# Design review: a minibinder for a Bacillota nucleotidyltransferase domain

The starting design is an 88-residue helical minibinder that lays its first helix across the target, with its fourth and fifth helices alongside. The target is a polymerase beta nucleotidyltransferase domain-containing protein from Bacillota, possibly just one domain of it. All structures here are predicted, and every verdict on binding is calculated from them rather than measured.

Target sequence: MIRASGDFEEIFGVHAAQMLEICRAIKALPDVEKIVLFGSFAKGNAKKQSDIDLAVFFDASDARLLRQYRQLARICVNATLDIQVQPFHTYELATPCGIIEEIEAYGLELCP

Starting design: SRRRRIRMLRRFLQRLMARAGVTSDELVDRLLDAAENDDKEEVEEFVRDFYAALREAGAPESLEELLSEDGLEDFVDFLFDELDEDDD

This is the structural model for those sequences.
Amino acid sequence: MIRASGDFEEIFGVHAAQMLEICRAIKALPDVEKIVLFGSFAKGNAKKQSDIDLAVFFDASDARLLRQYRQLARICVNATLDIQVQPFHTYELATPCGIIEEIEAYGLELCP
Amino acid sequence: SRRRRIRMLRRFLQRLMARAGVTSDELVDRLLDAAENDDKEEVEEFVRDFYAALREAGAPESLEELLSEDGLEDFVDFLFDELDEDDD
Repeated sequence: MIRASGDFEEIFGVHAAQMLEICRAIKALPDVEKIVLFGSFAKGNAKKQSDIDLAVFFDASDARLLRQYRQLARICVNATLDIQVQPFHTYELATPCGIIEEIEAYGLELCP
Repeated sequence: SRRRRIRMLRRFLQRLMARAGVTSDELVDRLLDAAENDDKEEVEEFVRDFYAALREAGAPESLEELLSEDGLEDFVDFLFDELDEDDD
């Protein structure tokens, strides 16, 4: 069960403004349905050197998988924090295994 | 940094294989190593091996365009583009 996140400042602290700008840029891409934070930041056990794990769910033909990856990488590449972003198709939520299982258990939807 | 980009690309490739039910960190490592050697013919050969592994595992319909002959050329170009971006 993916839950809505709290305030960006509660999650990202001093990096909240940058993360808001990044999430807004991601949501401006075609066909983005949701942005889900997972990993240590979503679990509440992030350390100083932890990366930020983002799953971006697209609702369109994912024949564009390479393009979607490239667009996300360009938005995130120069962030202060290490953002590890991956494109997903929304249909993957129907089969909770692997990383989707973690997202369903602990994921926080980011709503910029 | 280049290290962040390569780690993210590796995770992407690993996840692509996992969508087809295949886990092979060795195949992903060999593919990335071949691309870093700037040998396009060798990279194309490894991409065909990568595609064969995906097909053998029953790759989902969403990957059919990627697995085509046109998709192979696009994937090879994608790998070289991603490895060629230097932010040093």

On helix 1, binder M8, L9 and F12 gather around target Y69. Binder R7 and R11 pair with target aspartates, while R15 and R19 reach target E92. Binder L66, F75 and F78 cover target L66, and binder D81 and E82 form salt bridges with target R70.

Each candidate carries substitutions in the binder and is compared with the template, the best design so far.

## 1. R4K, L63M and F78Y

Together, R4K, L63M and F78Y are predicted to strengthen binding. Binder R4 merely rested against target D82, whereas K4 forms a salt bridge with it, touches V77 and hydrogen-bonds to the A79 backbone. Binder Y78 keeps target L66 and trades Y69 for R70. M63, like the leucine before it, only grazes target L65.

The new polar contacts may help, but no substitution can be credited alone. This candidate becomes the template.

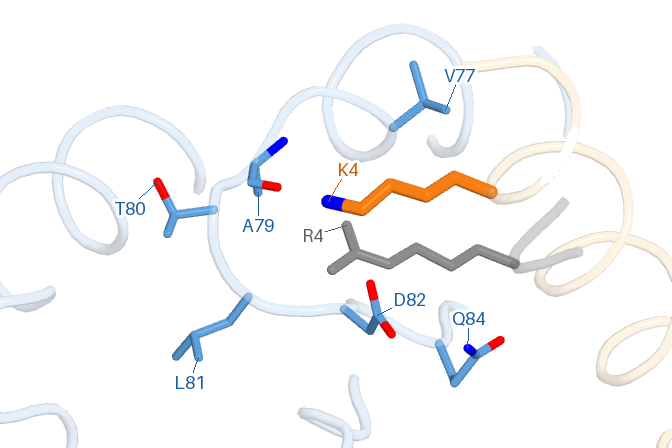
R4K near target V77, A79 and D82, with the old side chain gray, the new one orange and target residues blue. Only one of the repeated predictions is pictured each time, with dashes for its possible hydrogen bonds; the discussion ignores those that don't recur across predictions.

## 2. S62N

S62N is predicted to weaken binding greatly. In the template, binder S62 nestles against target H89, Y91 and E92, hydrogen-bonding to H89 and E92. Asparagine keeps the E92 bond, but the backbone hydrogen bond moves from H89 to Y91. The larger side chain may fit poorly, though so modest a change in contacts does not explain the size of the loss.

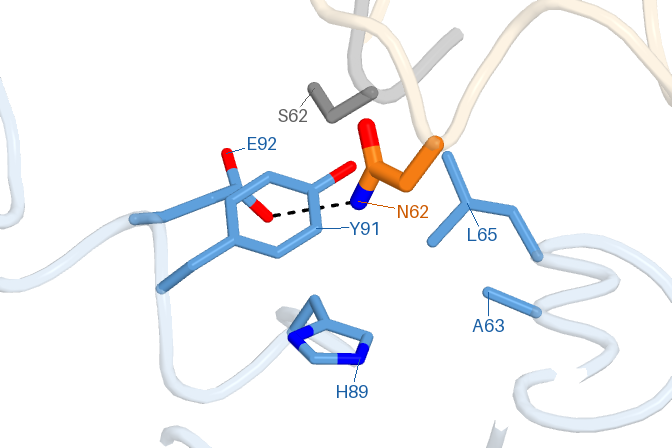
S62N beside target H89, Y91 and E92.

## 3. L9A, R19P and S62A

The calculation strongly disfavors L9A with R19P and S62A. Binder A9 retains the backbone hydrogen bond to target Y69 but no longer lies against it. P19 gives up the arginine's contacts with target P87, F88 and E92, and proline may also distort the helix. A62, lacking a hydroxyl, has no lasting contact, and the binder shifts position.

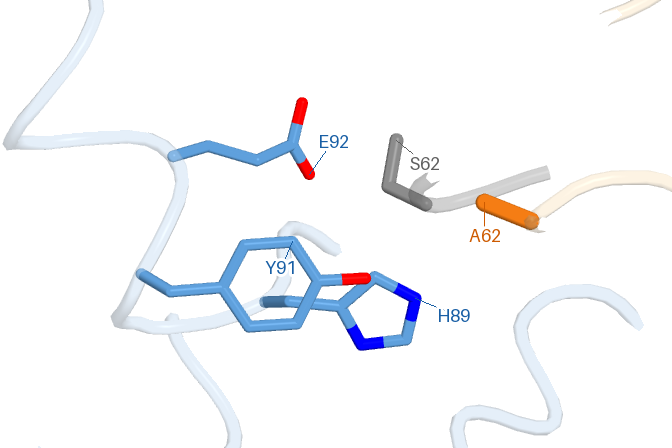
S62A with target H89, Y91 and E92.

## 4. K4R, L9V and F12Q

With K4R, L9V and F12Q, the predicted effect is strongly negative. Binder R4 bonds to the target backbone but lacks the D82 salt bridge. V9 loses target Y69, and Q12 keeps Y69 but loses P87. Thinner hydrophobic cover around Y69 is a plausible contributor.

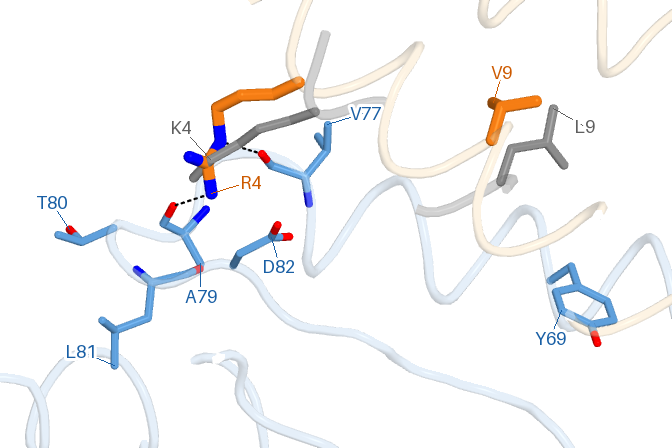
K4R and L9V near target Y69, V77, A79 and D82.

## 5. M8F

M8F is expected to give a weaker binder. The ring keeps methionine's contacts with target A73, C76 and V77 and also presses against Y69 and V85. Nearby, binder K4 loses its bonds to target A79 and D82, and binder F12 leaves target P87. A rigid ring may unsettle neighbors that flexible methionine accommodates.

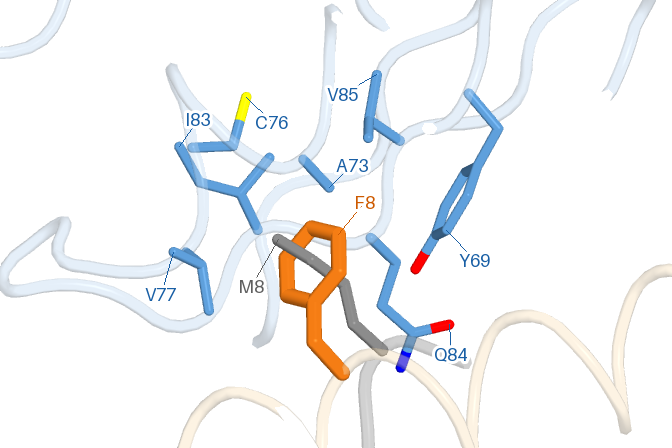
M8F among target Y69, A73, C76, V77 and V85.

## 6. R19V, S62W and D74W

R19V, S62W and D74W are predicted to weaken binding sharply. Binder V19 makes no consistent contact, and W62 leaves the target's H89 patch for D62, A63 and L65. Binder W74 exchanges a salt bridge with target R64 for contact with L66, Y69 and R70. The binder moves, and the added aromatic surface apparently does not compensate for the lost polar anchors.

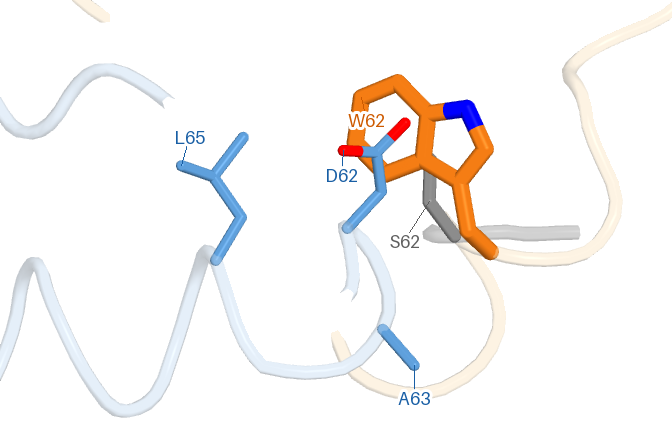
S62W near target D62, A63 and L65, with the old binder overlaid on the new pose.

## 7. R5L, F12Y and Y78Q

The combination of R5L, F12Y and Y78Q is heavily disfavored by the calculation. In the template these positions touch target V77, Y69 with P87, and L66 with R70, respectively. The candidate cannot be placed reliably on the target, so there are no new contacts to explain the result.

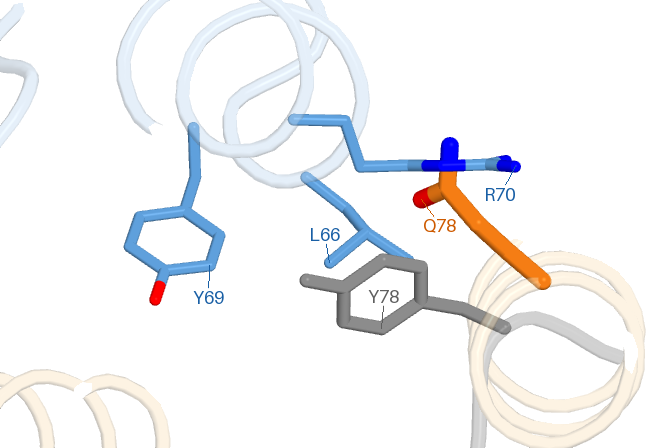
Y78Q near target L66, Y69 and R70, with the variant overlaid on the earlier pose.

## 8. R11Y, R15M and R19V

R11Y, R15M and R19V are expected to make a much weaker binder. They remove arginines that contact target Q84, Q86 and F88 and supply salt bridges to D53 and E92. No trustworthy binding arrangement emerges. Losing so much positive charge beside acidic residues may matter, although this does not show that each arginine is needed.

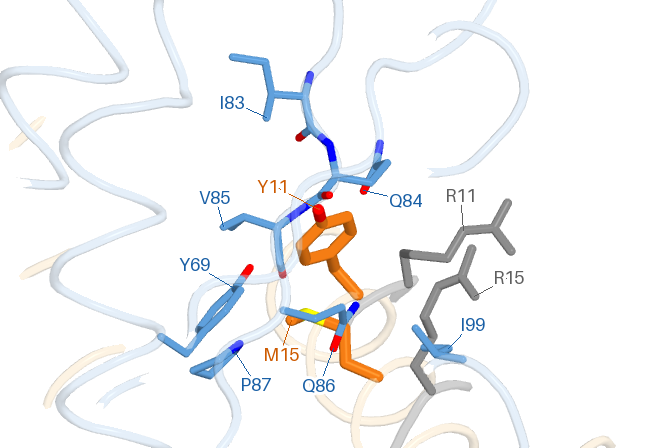
R11Y and R15M near target Q84, Q86 and I99, with the variant overlaid on the earlier pose.

## 9. K4R, E61V and L66Q

The predicted effect of K4R, E61V and L66Q is large and negative. Binder R4 keeps the bonds to target A79 and D82, V61 loses a marginal contact with target Y91, and Q66 hydrogen-bonds to the target A63 backbone. The binder settles differently, with its M8 leaving target Y69 and V77 for Q84 and V85. Which substitution drives this is unclear.

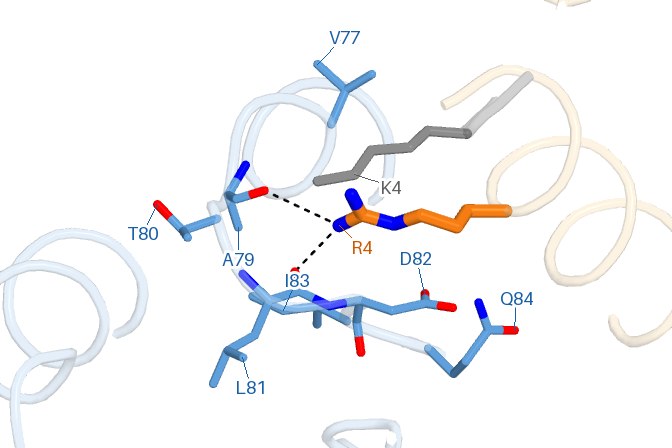
K4R beside target A79, D82 and Q84.

## 10. Y78I

Y78I is predicted to weaken binding substantially. Isoleucine still meets target L66 and R70 and adds Y69, but the binder shifts: its K4 loses the bond to target A79, and its M8 loses Y69 and V77. A flat aromatic ring at position 78 may seat the binder better than a branched side chain.

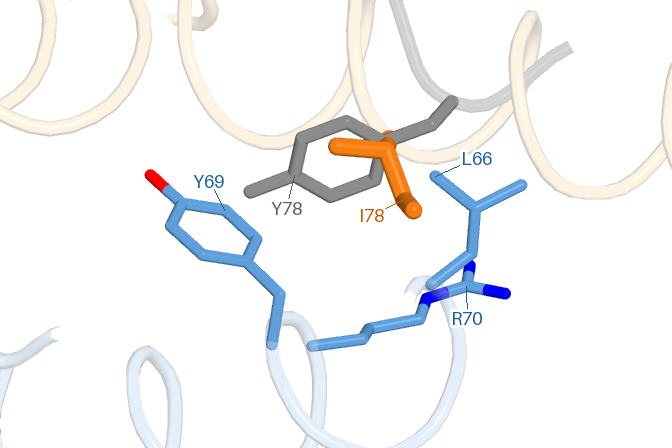
Y78I against target L66, Y69 and R70.

## 11. F12W

F12W leaves predicted binding about the same. Tryptophan preserves contact with target Y69 and P87 and extends to L65, L66 and Q86. The site seems to have room for the larger ring without rewarding it, and the template keeps F12.

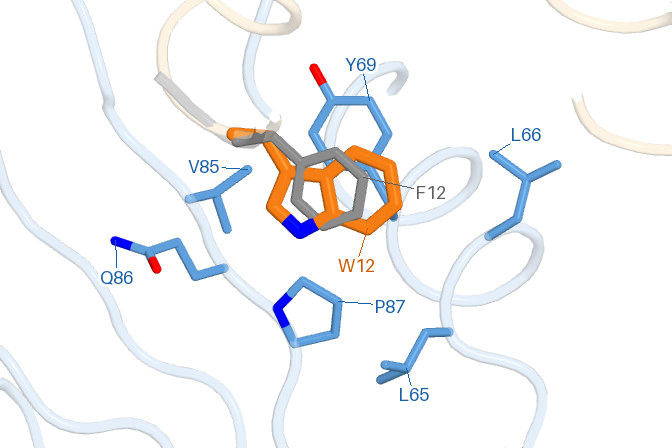
F12W among target L65, L66, Y69, Q86 and P87.

## 12. L9V, F12N and R19S

Binding is predicted to fall steeply with L9V, F12N and R19S. Smaller side chains replace those that reached target Y69, P87, F88 and E92. The candidate's placement is uncertain, so blaming the lost hydrophobic surface and charge is only an inference.

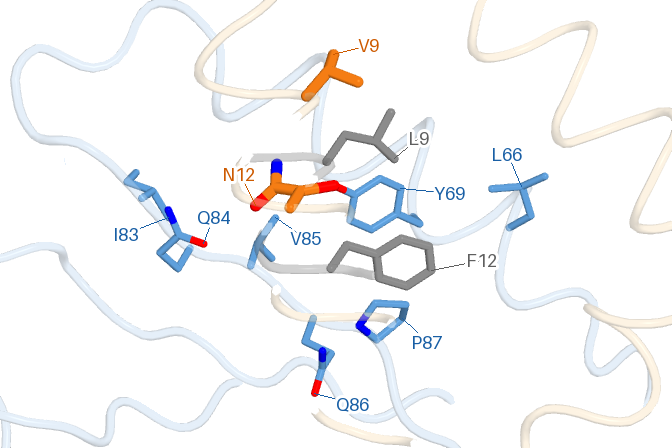
F12N and L9V near target Y69 and P87.

## 13. F12L, R19Y and S62R

The calculation strongly disfavors F12L, R19Y and S62R. They remove the ring beside target Y69, take away binder R19's charge near target E92 and put a long side chain where serine met target H89. With no dependable model of the complex, their effects cannot be separated.

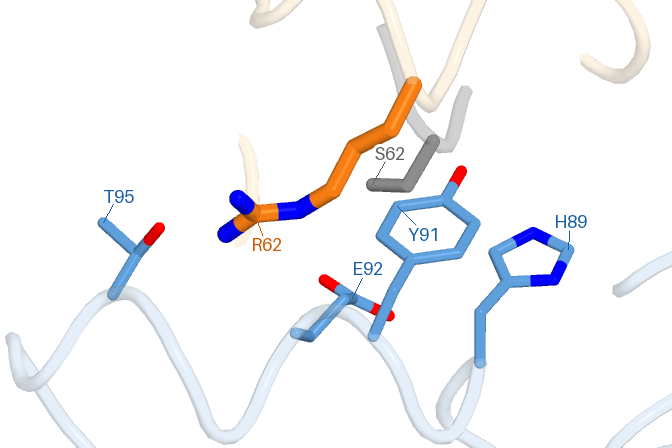
S62R near target H89, Y91 and E92, with the variant overlaid on the earlier pose.

## 14. F75Y

F75Y is expected to yield a far weaker binder. Either ring lies against target L66, and the contacts do not account for the drop. One possibility is that the added hydroxyl is poorly accommodated in nonpolar surroundings.

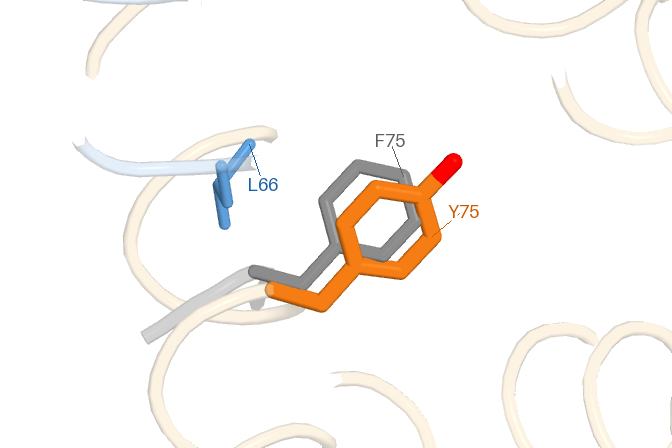
F75Y next to target L66.

## 15. R15T

R15T is predicted to strengthen binding. Binder R15 stretched across target F38, Q86 and I99 and formed a salt bridge with D53. Threonine touches only Q86, but hydrogen-bonds to it, and binder S62 gains a backbone hydrogen bond to target Y91. A short polar side chain may let the surfaces settle together more easily, outweighing the lost salt bridge. This candidate becomes the template.

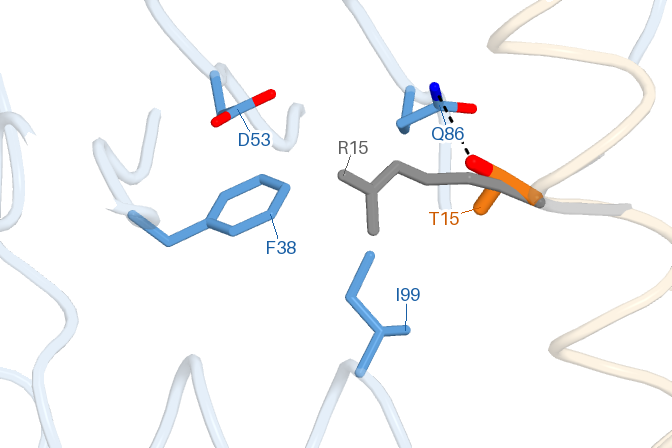
R15T with target F38, D53, Q86 and I99.

## 16. D88Q

The predicted effect of D88Q is essentially neutral. Neither side chain at the binder's C-terminus holds a contact with the target, which probably explains why removing the charge matters little. The template is unchanged.

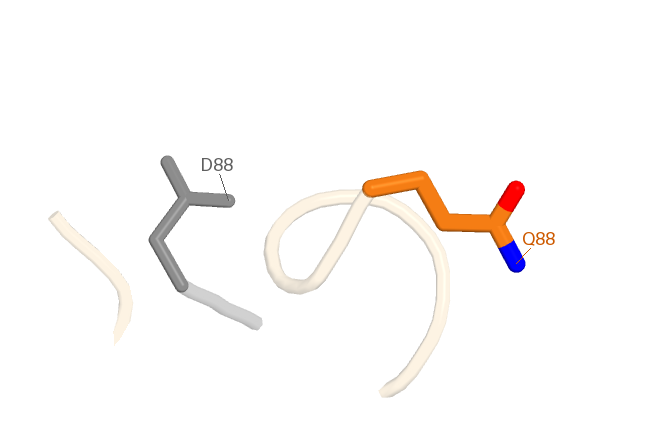
D88Q, with no target residue close enough to be drawn.

## 17. D74Y

D74Y is disfavored by the calculation. In the current template, binder D74 only brushes target R64 and L66. Tyrosine rests against target L66 and R67 and hydrogen-bonds to R70, so the added contacts do not explain the loss. Removing a negative charge near these arginines may cost more than the ring contributes.

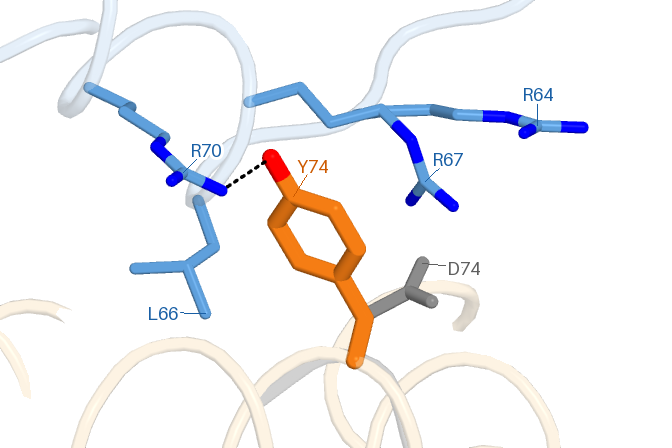
D74Y near target R64, L66, R67 and R70.

## The best design

The best design is candidate 15, which carries R4K, R15T, L63M and F78Y. It is expected to be a much stronger binder than the starting design, and its interface is predicted with confidence.

Final sequence: SRRKRIRMLRRFLQTLMARAGVTSDELVDRLLDAAENDDKEEVEEFVRDFYAALREAGAPESMEELLSEDGLEDFVDYLFDELDEDDD

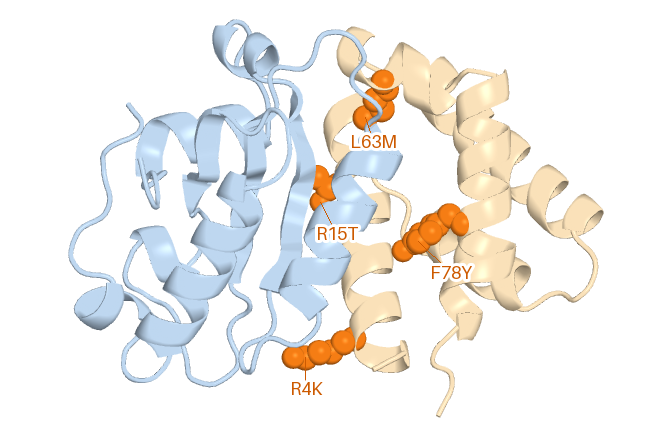
The whole final complex, with the target pale blue, the binder pale orange and side chains that differ from the start as orange spheres.

## What the predictions favor for this target

The predictions favor a hydrophobic center on the target helix bearing L66, Y69, A73 and V77. On the binder, that means flexible methionine at 8, phenylalanine or tryptophan at 12, phenylalanine at 75 and an aromatic ring at 78. Leucine at 9 also covers target Y69, though it was never changed alone.

Around this center, binder K4, R7, R11 and R19 meet target D82, D51, D53 and E92, while binder E82 pairs with target R70. Support for these charges comes from modelled contacts and combined substitutions. Small hydroxyl-bearing residues are favored at two sites: threonine at binder position 15, against target Q86, and serine at 62, against target H89, Y91 and E92.

The calculations argue against M8F, S62N, D74Y, F75Y and Y78I, each tested alone, and against every combination that replaced binder R19. Extra contacts are a poor guide here: larger rings at 8, 12 and 74 touch more of the target without improving predicted binding.